Interviewer: The target is an Arc-like DNA binding domain-containing protein from Vibrio: MAIIVKDCPMEFYMTQRPPQINVRMPEDLKKNLHLAAKEHNISVNAEIVSRLSSSFIKETPIPVKLPNANEAKQKTIASRAFLHLNLMNRISNEVHRRSALGLFNAYICLREFELASDAEPVIETVIKPVISSLVDCGYTLPCDWSIEGFTIAWE

The starting nanobody, numbered sequentially along its chain, is: EVQLVESGGGLVQPGGSLRLSCAASGFSINDGYPIGWVRRAPGKGEELVAYIFVRIGFTWYADSVKGRFTISADISKNTAYLQMNSLRVEDTAVYYCARLLTFGAKDISADYWGQGTLVTVSS

Predicted starting complex, target first:
Amino acid sequence: MAIIVKDCPMEFYMTQRPPQINVRMPEDLKKNLHLAAKEHNISVNAEIVSRLSSSFIKETPIPVKLPNANEAKQKTIASRAFLHLNLMNRISNEVHRRSALGLFNAYICLREFELASDAEPVIETVIKPVISSLVDCGYTLPCDWSIEGFTIAWE
Amino acid sequence: EVQLVESGGGLVQPGGSLRLSCAASGFSINDGYPIGWVRRAPGKGEELVAYIFVRIGFTWYADSVKGRFTISADISKNTAYLQMNSLRVEDTAVYYCARLLTFGAKDISADYWGQGTLVTVSS
Repeated sequence: MAIIVKDCPMEFYMTQRPPQINVRMPEDLKKNLHLAAKEHNISVNAEIVSRLSSSFIKETPIPVKLPNANEAKQKTIASRAFLHLNLMNRISNEVHRRSALGLFNAYICLREFELASDAEPVIETVIKPVISSLVDCGYTLPCDWSIEGFTIAWE
Repeated sequence: EVQLVESGGGLVQPGGSLRLSCAASGFSINDGYPIGWVRRAPGKGEELVAYIFVRIGFTWYADSVKGRFTISADISKNTAYLQMNSLRVEDTAVYYCARLLTFGAKDISADYWGQGTLVTVSS
């Protein structure tokens, strides 16, 4: 019995070539766009396109301050307590997505956990509780489970 | 050839204990298949009692046996065990060792089965 194992999804990026449209705006907004464009040394059109593009693609948020190594360590330790919930949420979202497409299985990627390099704590505290919850909820898992991921099915 | 050989069945009084063994050959119990115990009482259907996926140490038990039965494995002996404590008359059945094809709570999907060992619980 063959089980298809697929790679995890990769990030997606889009570029577009917009047409021209006419827009009416309040006078103070028009002034602010002109001032911003002048300060950035670009056209008003470029300023508007940049701002609108950012609003649709959720441009880079305010830069995150780099924590010192000890702060990063404490965040990692604290986060381990909730990784199983994070994974359960990802599984729930994927089941909803696949069900909306009329499908009866989903592949759950584990690559981000890097299990080959430090598997035992994540297996005990994250993976096993998640598998137990899935079994309790009536899902089945094919035998081809691997540390890179697994399939779940709901017939 | 893949084989599963059960042993350890017998007659025991209610409240007693038994330990079943399932010796595997032709494959490693540390491979990618759960090893499970399925029981069949006279006139009843099959019930998946417990299984273990040795590779990650995952165990599962039917509600009817939780807290009383413990499944384990010894990789060096290529053998799985079912420790049955606090036995009840309702546990009387033929117990089969099986190599399971899926992790599940209810459906039994297995490609190899042992011959079975009889467990009788009576006063």

Designer: All structures and outcomes here are computed predictions, not laboratory measurements.

Interviewer: The first design is F58Y/F103G. The binder's Phe58, in CDR2, rests on target Ile131 and Ser132. Its Phe103, in CDR3, contacts target Ile131 and Leu141, with a backbone hydrogen bond to the latter. What happens?

Designer: It is predicted to bind worse, so the start remains the reference. No reliable pose emerges. The added hydroxyl or the lost ring could be responsible.

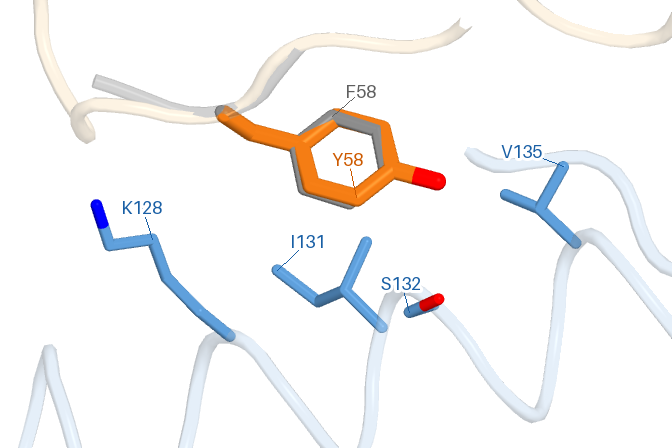
F58Y is overlaid on the earlier pose, with the old side chain gray, the new one orange, and target Lys128, Ile131, Ser132 and Val135 blue. In every panel, a dashed line is a polar contact in that particular model; the text goes by what most predictions agree on, which may be fewer bonds.

Interviewer: What about F103M alone, replacing that same ring on target Ile131 and Leu141?

Designer: Predicted binding is greatly improved, and this becomes the reference. Met103 loses Ile131 but keeps the packing and backbone bond with Leu141. A flexible hydrophobic chain may fit beside the paired backbones more easily than a ring.

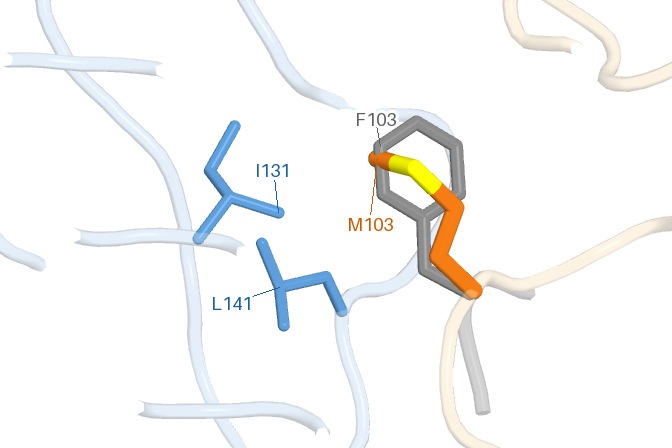
F103M is shown with target Ile131 and Leu141.

Interviewer: Y51V/F58L changes two CDR2 residues: Tyr51, which grazes target Val135, and Phe58, on target Ile131 and Ser132. How does it fare?

Designer: It is expected to be a much weaker binder, and has no dependable pose. Smaller aliphatic side chains may fail to fill the space along this target helix.

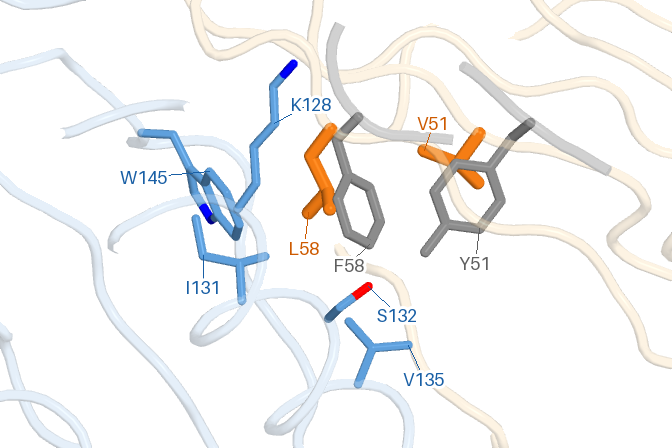
Y51V/F58L appears with target Lys128, Ile131, Ser132, Val135 and Trp145.

Interviewer: And Y51F/F58I, at the same positions facing that helix?

Designer: The modelled interaction gets weaker. Phe51 meets target Val135, Ile58 meets Lys128 and Ile131, and binder Trp60 gains helix contacts, including a hydrogen bond to Asp136. But binder Phe53 leaves target Trp145, a loss that may outweigh those gains.

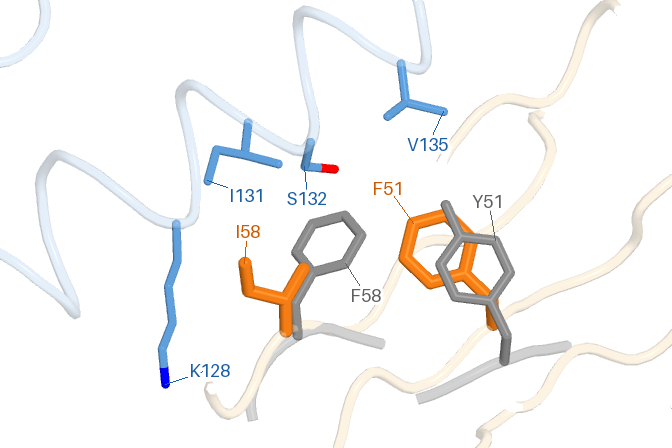
Y51F/F58I is shown beside target Lys128, Ile131, Ser132 and Val135.

Interviewer: In R55P/S109N, CDR2's Arg55 only brushes target Trp145, and CDR3's Ser109 has no consistent contact. What follows?

Designer: This is predicted to bind better, and both changes join the reference. The contacts stay alike and don't explain it. Proline might steady CDR2, but neither change can be credited separately.

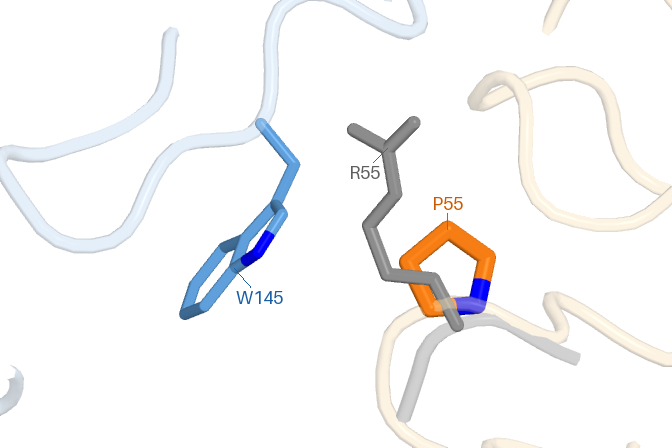
R55P is drawn with target Trp145.

Interviewer: Y51A removes the binder ring that lightly touches target Val135. What is the effect?

Designer: Predicted binding is sharply reduced, with no trustworthy pose. Since Tyr51 has so little target contact, it may serve to support neighbouring binder residues.

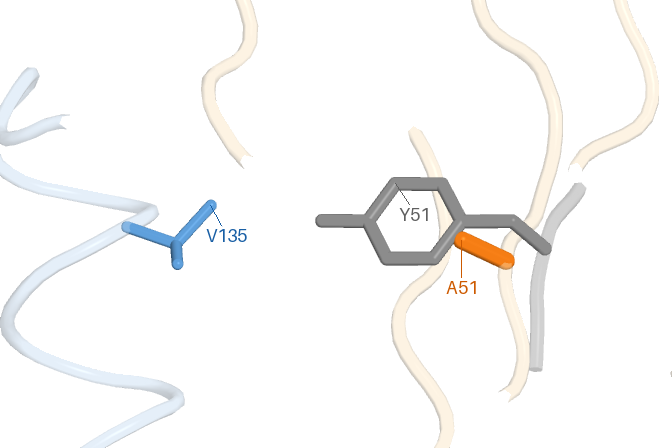
Y51A is shown near target Val135.

Interviewer: G104S adds a side chain in CDR3, where glycine skims target Val135, Tyr139 and Thr140. How does that compare?

Designer: It is expected to be a stronger binder and becomes the reference. Ser104 makes the same light contacts, while binder Thr102 now rests on target Thr140, and binder Ala105 on target Val135. Serine may restrict the loop to a shape that seats its neighbours.

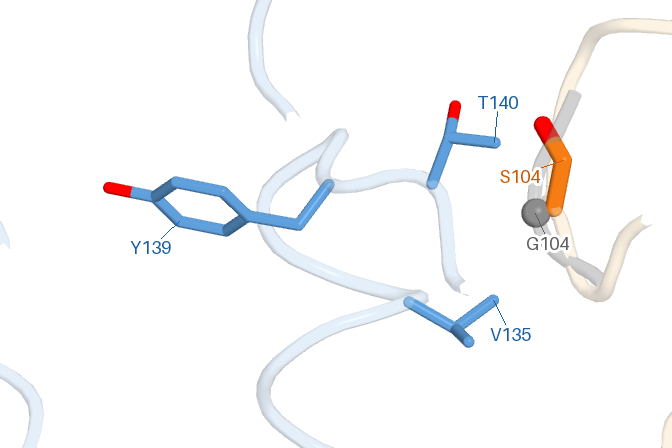
G104S appears with target Val135, Tyr139 and Thr140.

Interviewer: What does A105P do to that alanine lying against target Val135?

Designer: The modelled interaction gets much weaker. Pro105 still contacts Val135, but the backbone hydrogen bond between binder Leu101 and target Cys143 disappears. Proline's constrained backbone may distort CDR3 more widely.

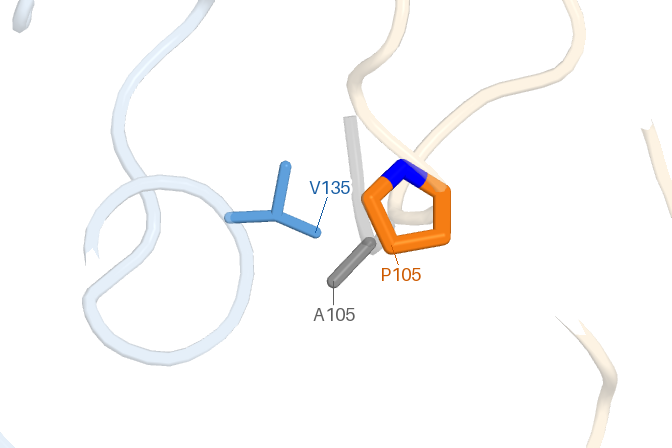
A105P is drawn beside target Val135.

Interviewer: Next is Y33F/F58M. Tyr33 in CDR1 grazes target Cys143, and binder Phe58 now lies across target Lys128, Ile131 and Ser132.

Designer: That is predicted to bind far worse, and its placement is uncertain. Every replacement of Phe58 so far accompanies a decline, suggesting that its flat ring suits the helix, but each comes with a second change.

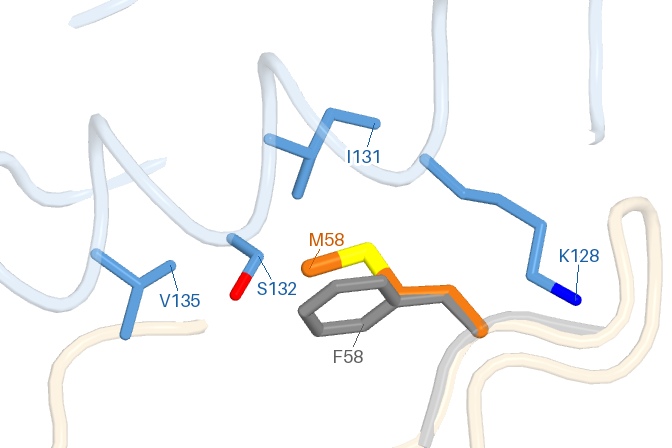
F58M is overlaid on the earlier pose with target Lys128, Ile131, Ser132 and Val135.

Interviewer: And G57Q, where the CDR2 glycine's backbone hydrogen-bonds to target Lys128?

Designer: Predicted binding is essentially unchanged, so the reference keeps glycine. Gln57 makes the same bond, presumably because it needs only the backbone.

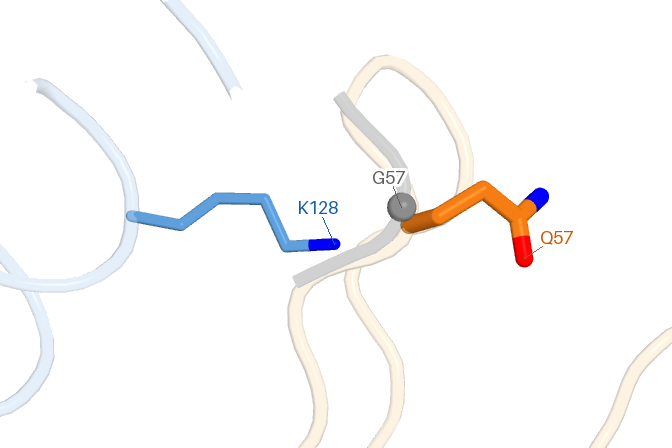
G57Q is shown with target Lys128.

Interviewer: Y33V/L101W alters two binder residues by target Cys143: Tyr33 brushes it, and Leu101 in CDR3 bonds to it backbone to backbone. The result?

Designer: It is expected to be a far weaker binder, without a reliable pose. Tryptophan might crowd the site, or valine might remove support from CDR1.

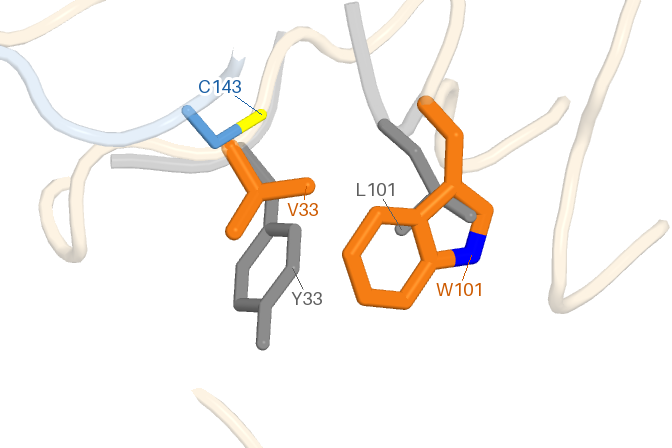
Y33V/L101W is overlaid on the earlier pose beside target Cys143.

Interviewer: G32A adds a methyl group to a CDR1 glycine in faint contact with target Cys143. What happens?

Designer: Predicted binding is greatly reduced, and no convincing pose remains. Alanine may disturb the loop's shape while offering no new interaction in return.

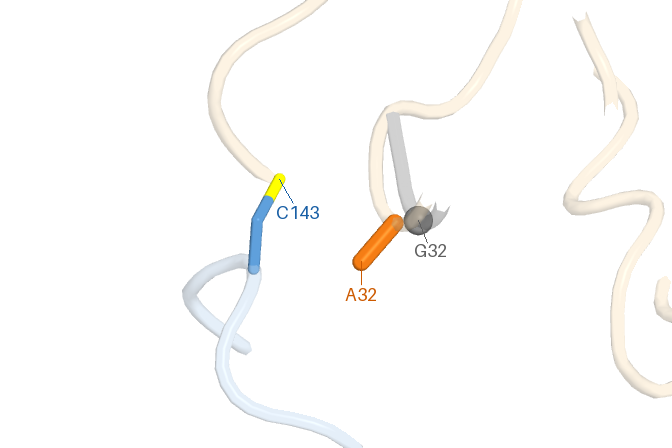
G32A is overlaid on the earlier pose near target Cys143.

Interviewer: How about G57Q/T102W? Binder Gly57 bonds to target Lys128, and CDR3's Thr102 sits against target Thr140.

Designer: It is predicted to bind much worse and cannot be placed with confidence. Because G57Q alone is neutral, the tryptophan is the likely cause, perhaps being too bulky beside this target loop.

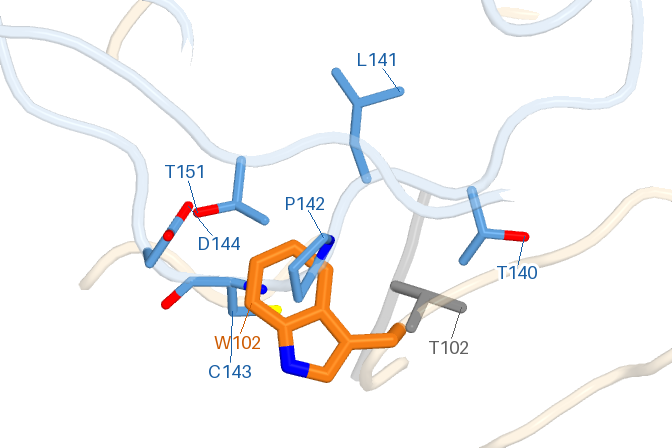
T102W is overlaid on the earlier pose with target Thr140 through Asp144 and Thr151.

Interviewer: Y51F/F53N changes binder Tyr51, just reaching target Val135, and CDR2's Phe53, pressed against target Trp145. How does it do?

Designer: The modelled interaction gets far weaker. Neither new residue holds a contact. Binder Ile56 leaves target Ile123, and binder Leu101 loses its bond to Cys143. Binder Trp60 gains packing on Val135 and Ser104 a hydrogen bond to Thr140, apparently too little compensation. Losing the ring at 53 is a plausible cause, though this pair doesn't isolate it.

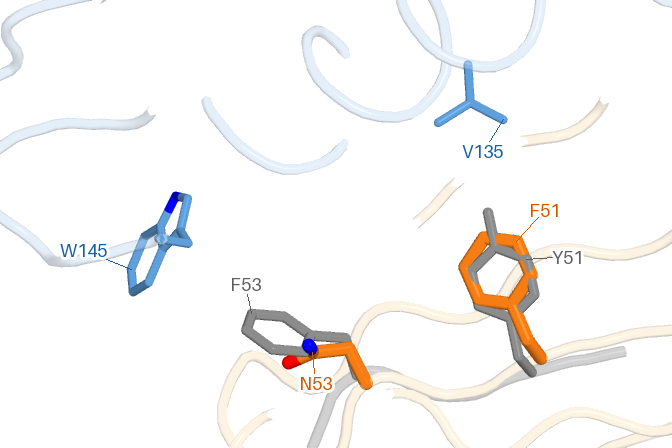
Y51F/F53N appears with target Val135 and Trp145.

Interviewer: And Y51H/L101D, replacing the tyrosine near target Val135 and the leucine bonded to target Cys143?

Designer: Predicted binding is again much reduced. His51 has no lasting contact, and Asp101 only skims target Pro142 and Cys143. Binder Thr102 gains target Leu141, while binder Phe58 loses Lys128. A charge may be unwelcome by this largely nonpolar patch, but position 51 is also sensitive.

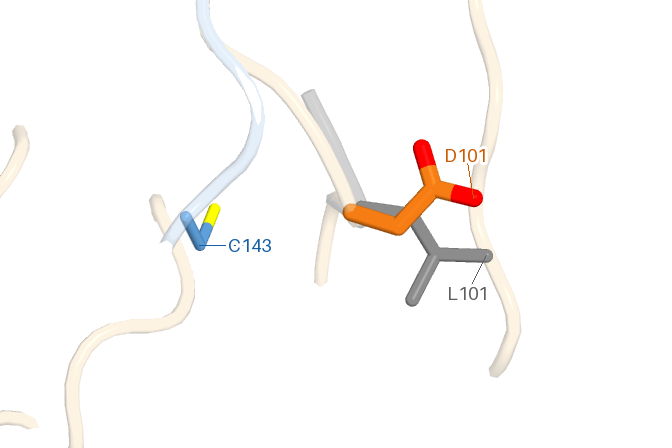
L101D is shown near target Cys143, with the old binder overlaid on the new pose.

Interviewer: In G32N/L100M, both old residues, Gly32 in CDR1 and Leu100 in CDR3, lightly touch target Cys143. What is the outcome?

Designer: It is predicted to bind better and becomes the reference. Asn32 hydrogen-bonds to the backbone of target Cys143 and Trp145, while Met100 has no stable contact. Binder Phe53 and Met103 gain packing on Cys143, although Leu101 loses its bond there, so that bond seems dispensable. Asparagine may repay the loss of glycine with bonds alanine cannot make, but L100M could also contribute.

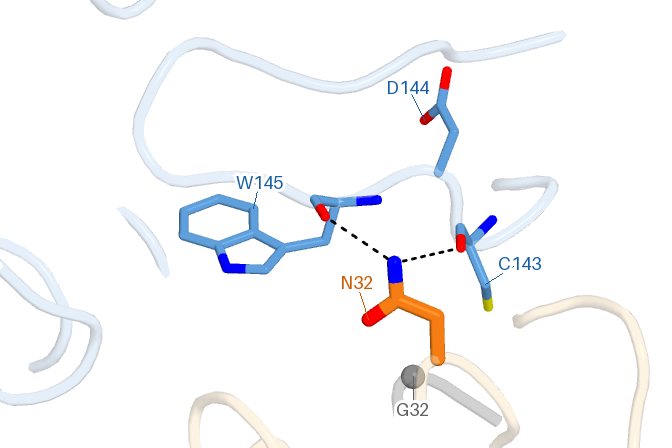
G32N is drawn with target Cys143, Asp144 and Trp145.

Interviewer: What about F53N alone, with binder Phe53 now against target Cys143 and Trp145?

Designer: It is expected to be a much weaker binder. Asn53 holds no contact, binder Ile56 loses target Asp118 and Ile123, and binder Met103 loses Cys143. The ring probably anchors a hydrophobic cluster that a small polar side chain cannot sustain.

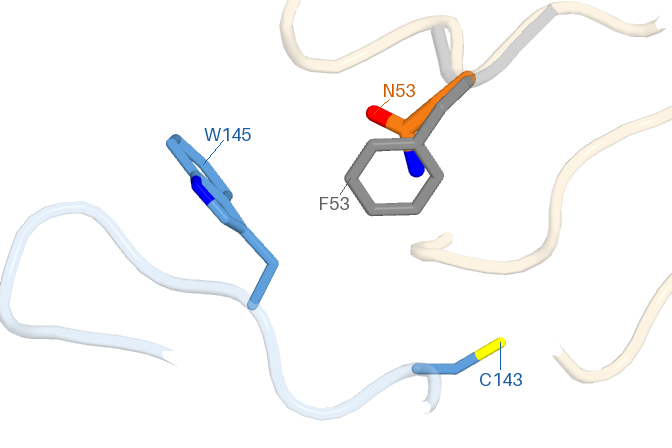
F53N is shown with target Cys143 and Trp145.

Interviewer: Which design is best overall?

Designer: The one carrying G32N/R55P/L100M/F103M/G104S/S109N. It is predicted to bind far better than the start, with a confidently modelled interface: EVQLVESGGGLVQPGGSLRLSCAASGFSINDNYPIGWVRRAPGKGEELVAYIFVPIGFTWYADSVKGRFTISADISKNTAYLQMNSLRVEDTAVYYCARMLTMSAKDINADYWGQGTLVTVSS

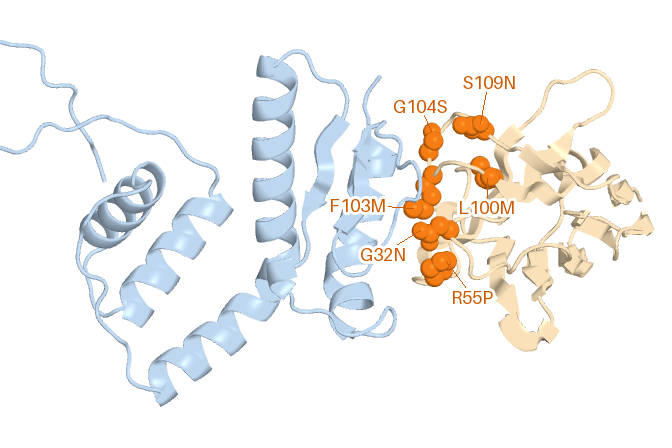
The whole final complex shows the target in pale blue, the binder in pale orange, and side chains differing from the start as orange spheres.

Interviewer: What does this target want from a binder?

Designer: The predictions favor a hydrophobic CDR2: Phe53 on target Cys143 and Trp145, Ile56 on Asp118, Ile123 and Trp145, and Phe58 along the helix at Lys128, Ile131 and Ser132. Binder position 57 offers its backbone to Lys128 and accepts glycine or glutamine.

Along the target loop, they favor hydrogen bonds to the backbone from binder Asn32 and a flexible, nonpolar Met103, with compact residues nearby: Pro34 on target Cys143, Thr102 on target Thr140, Ser104, and Ala105 on target Val135.

In the binder, they argue against stripping the rings from 51 or 53, alanine at 32, proline at 105 and tryptophan at 102. Tyr33, Phe58 and Leu101 also look worth keeping, though that evidence comes only from paired changes.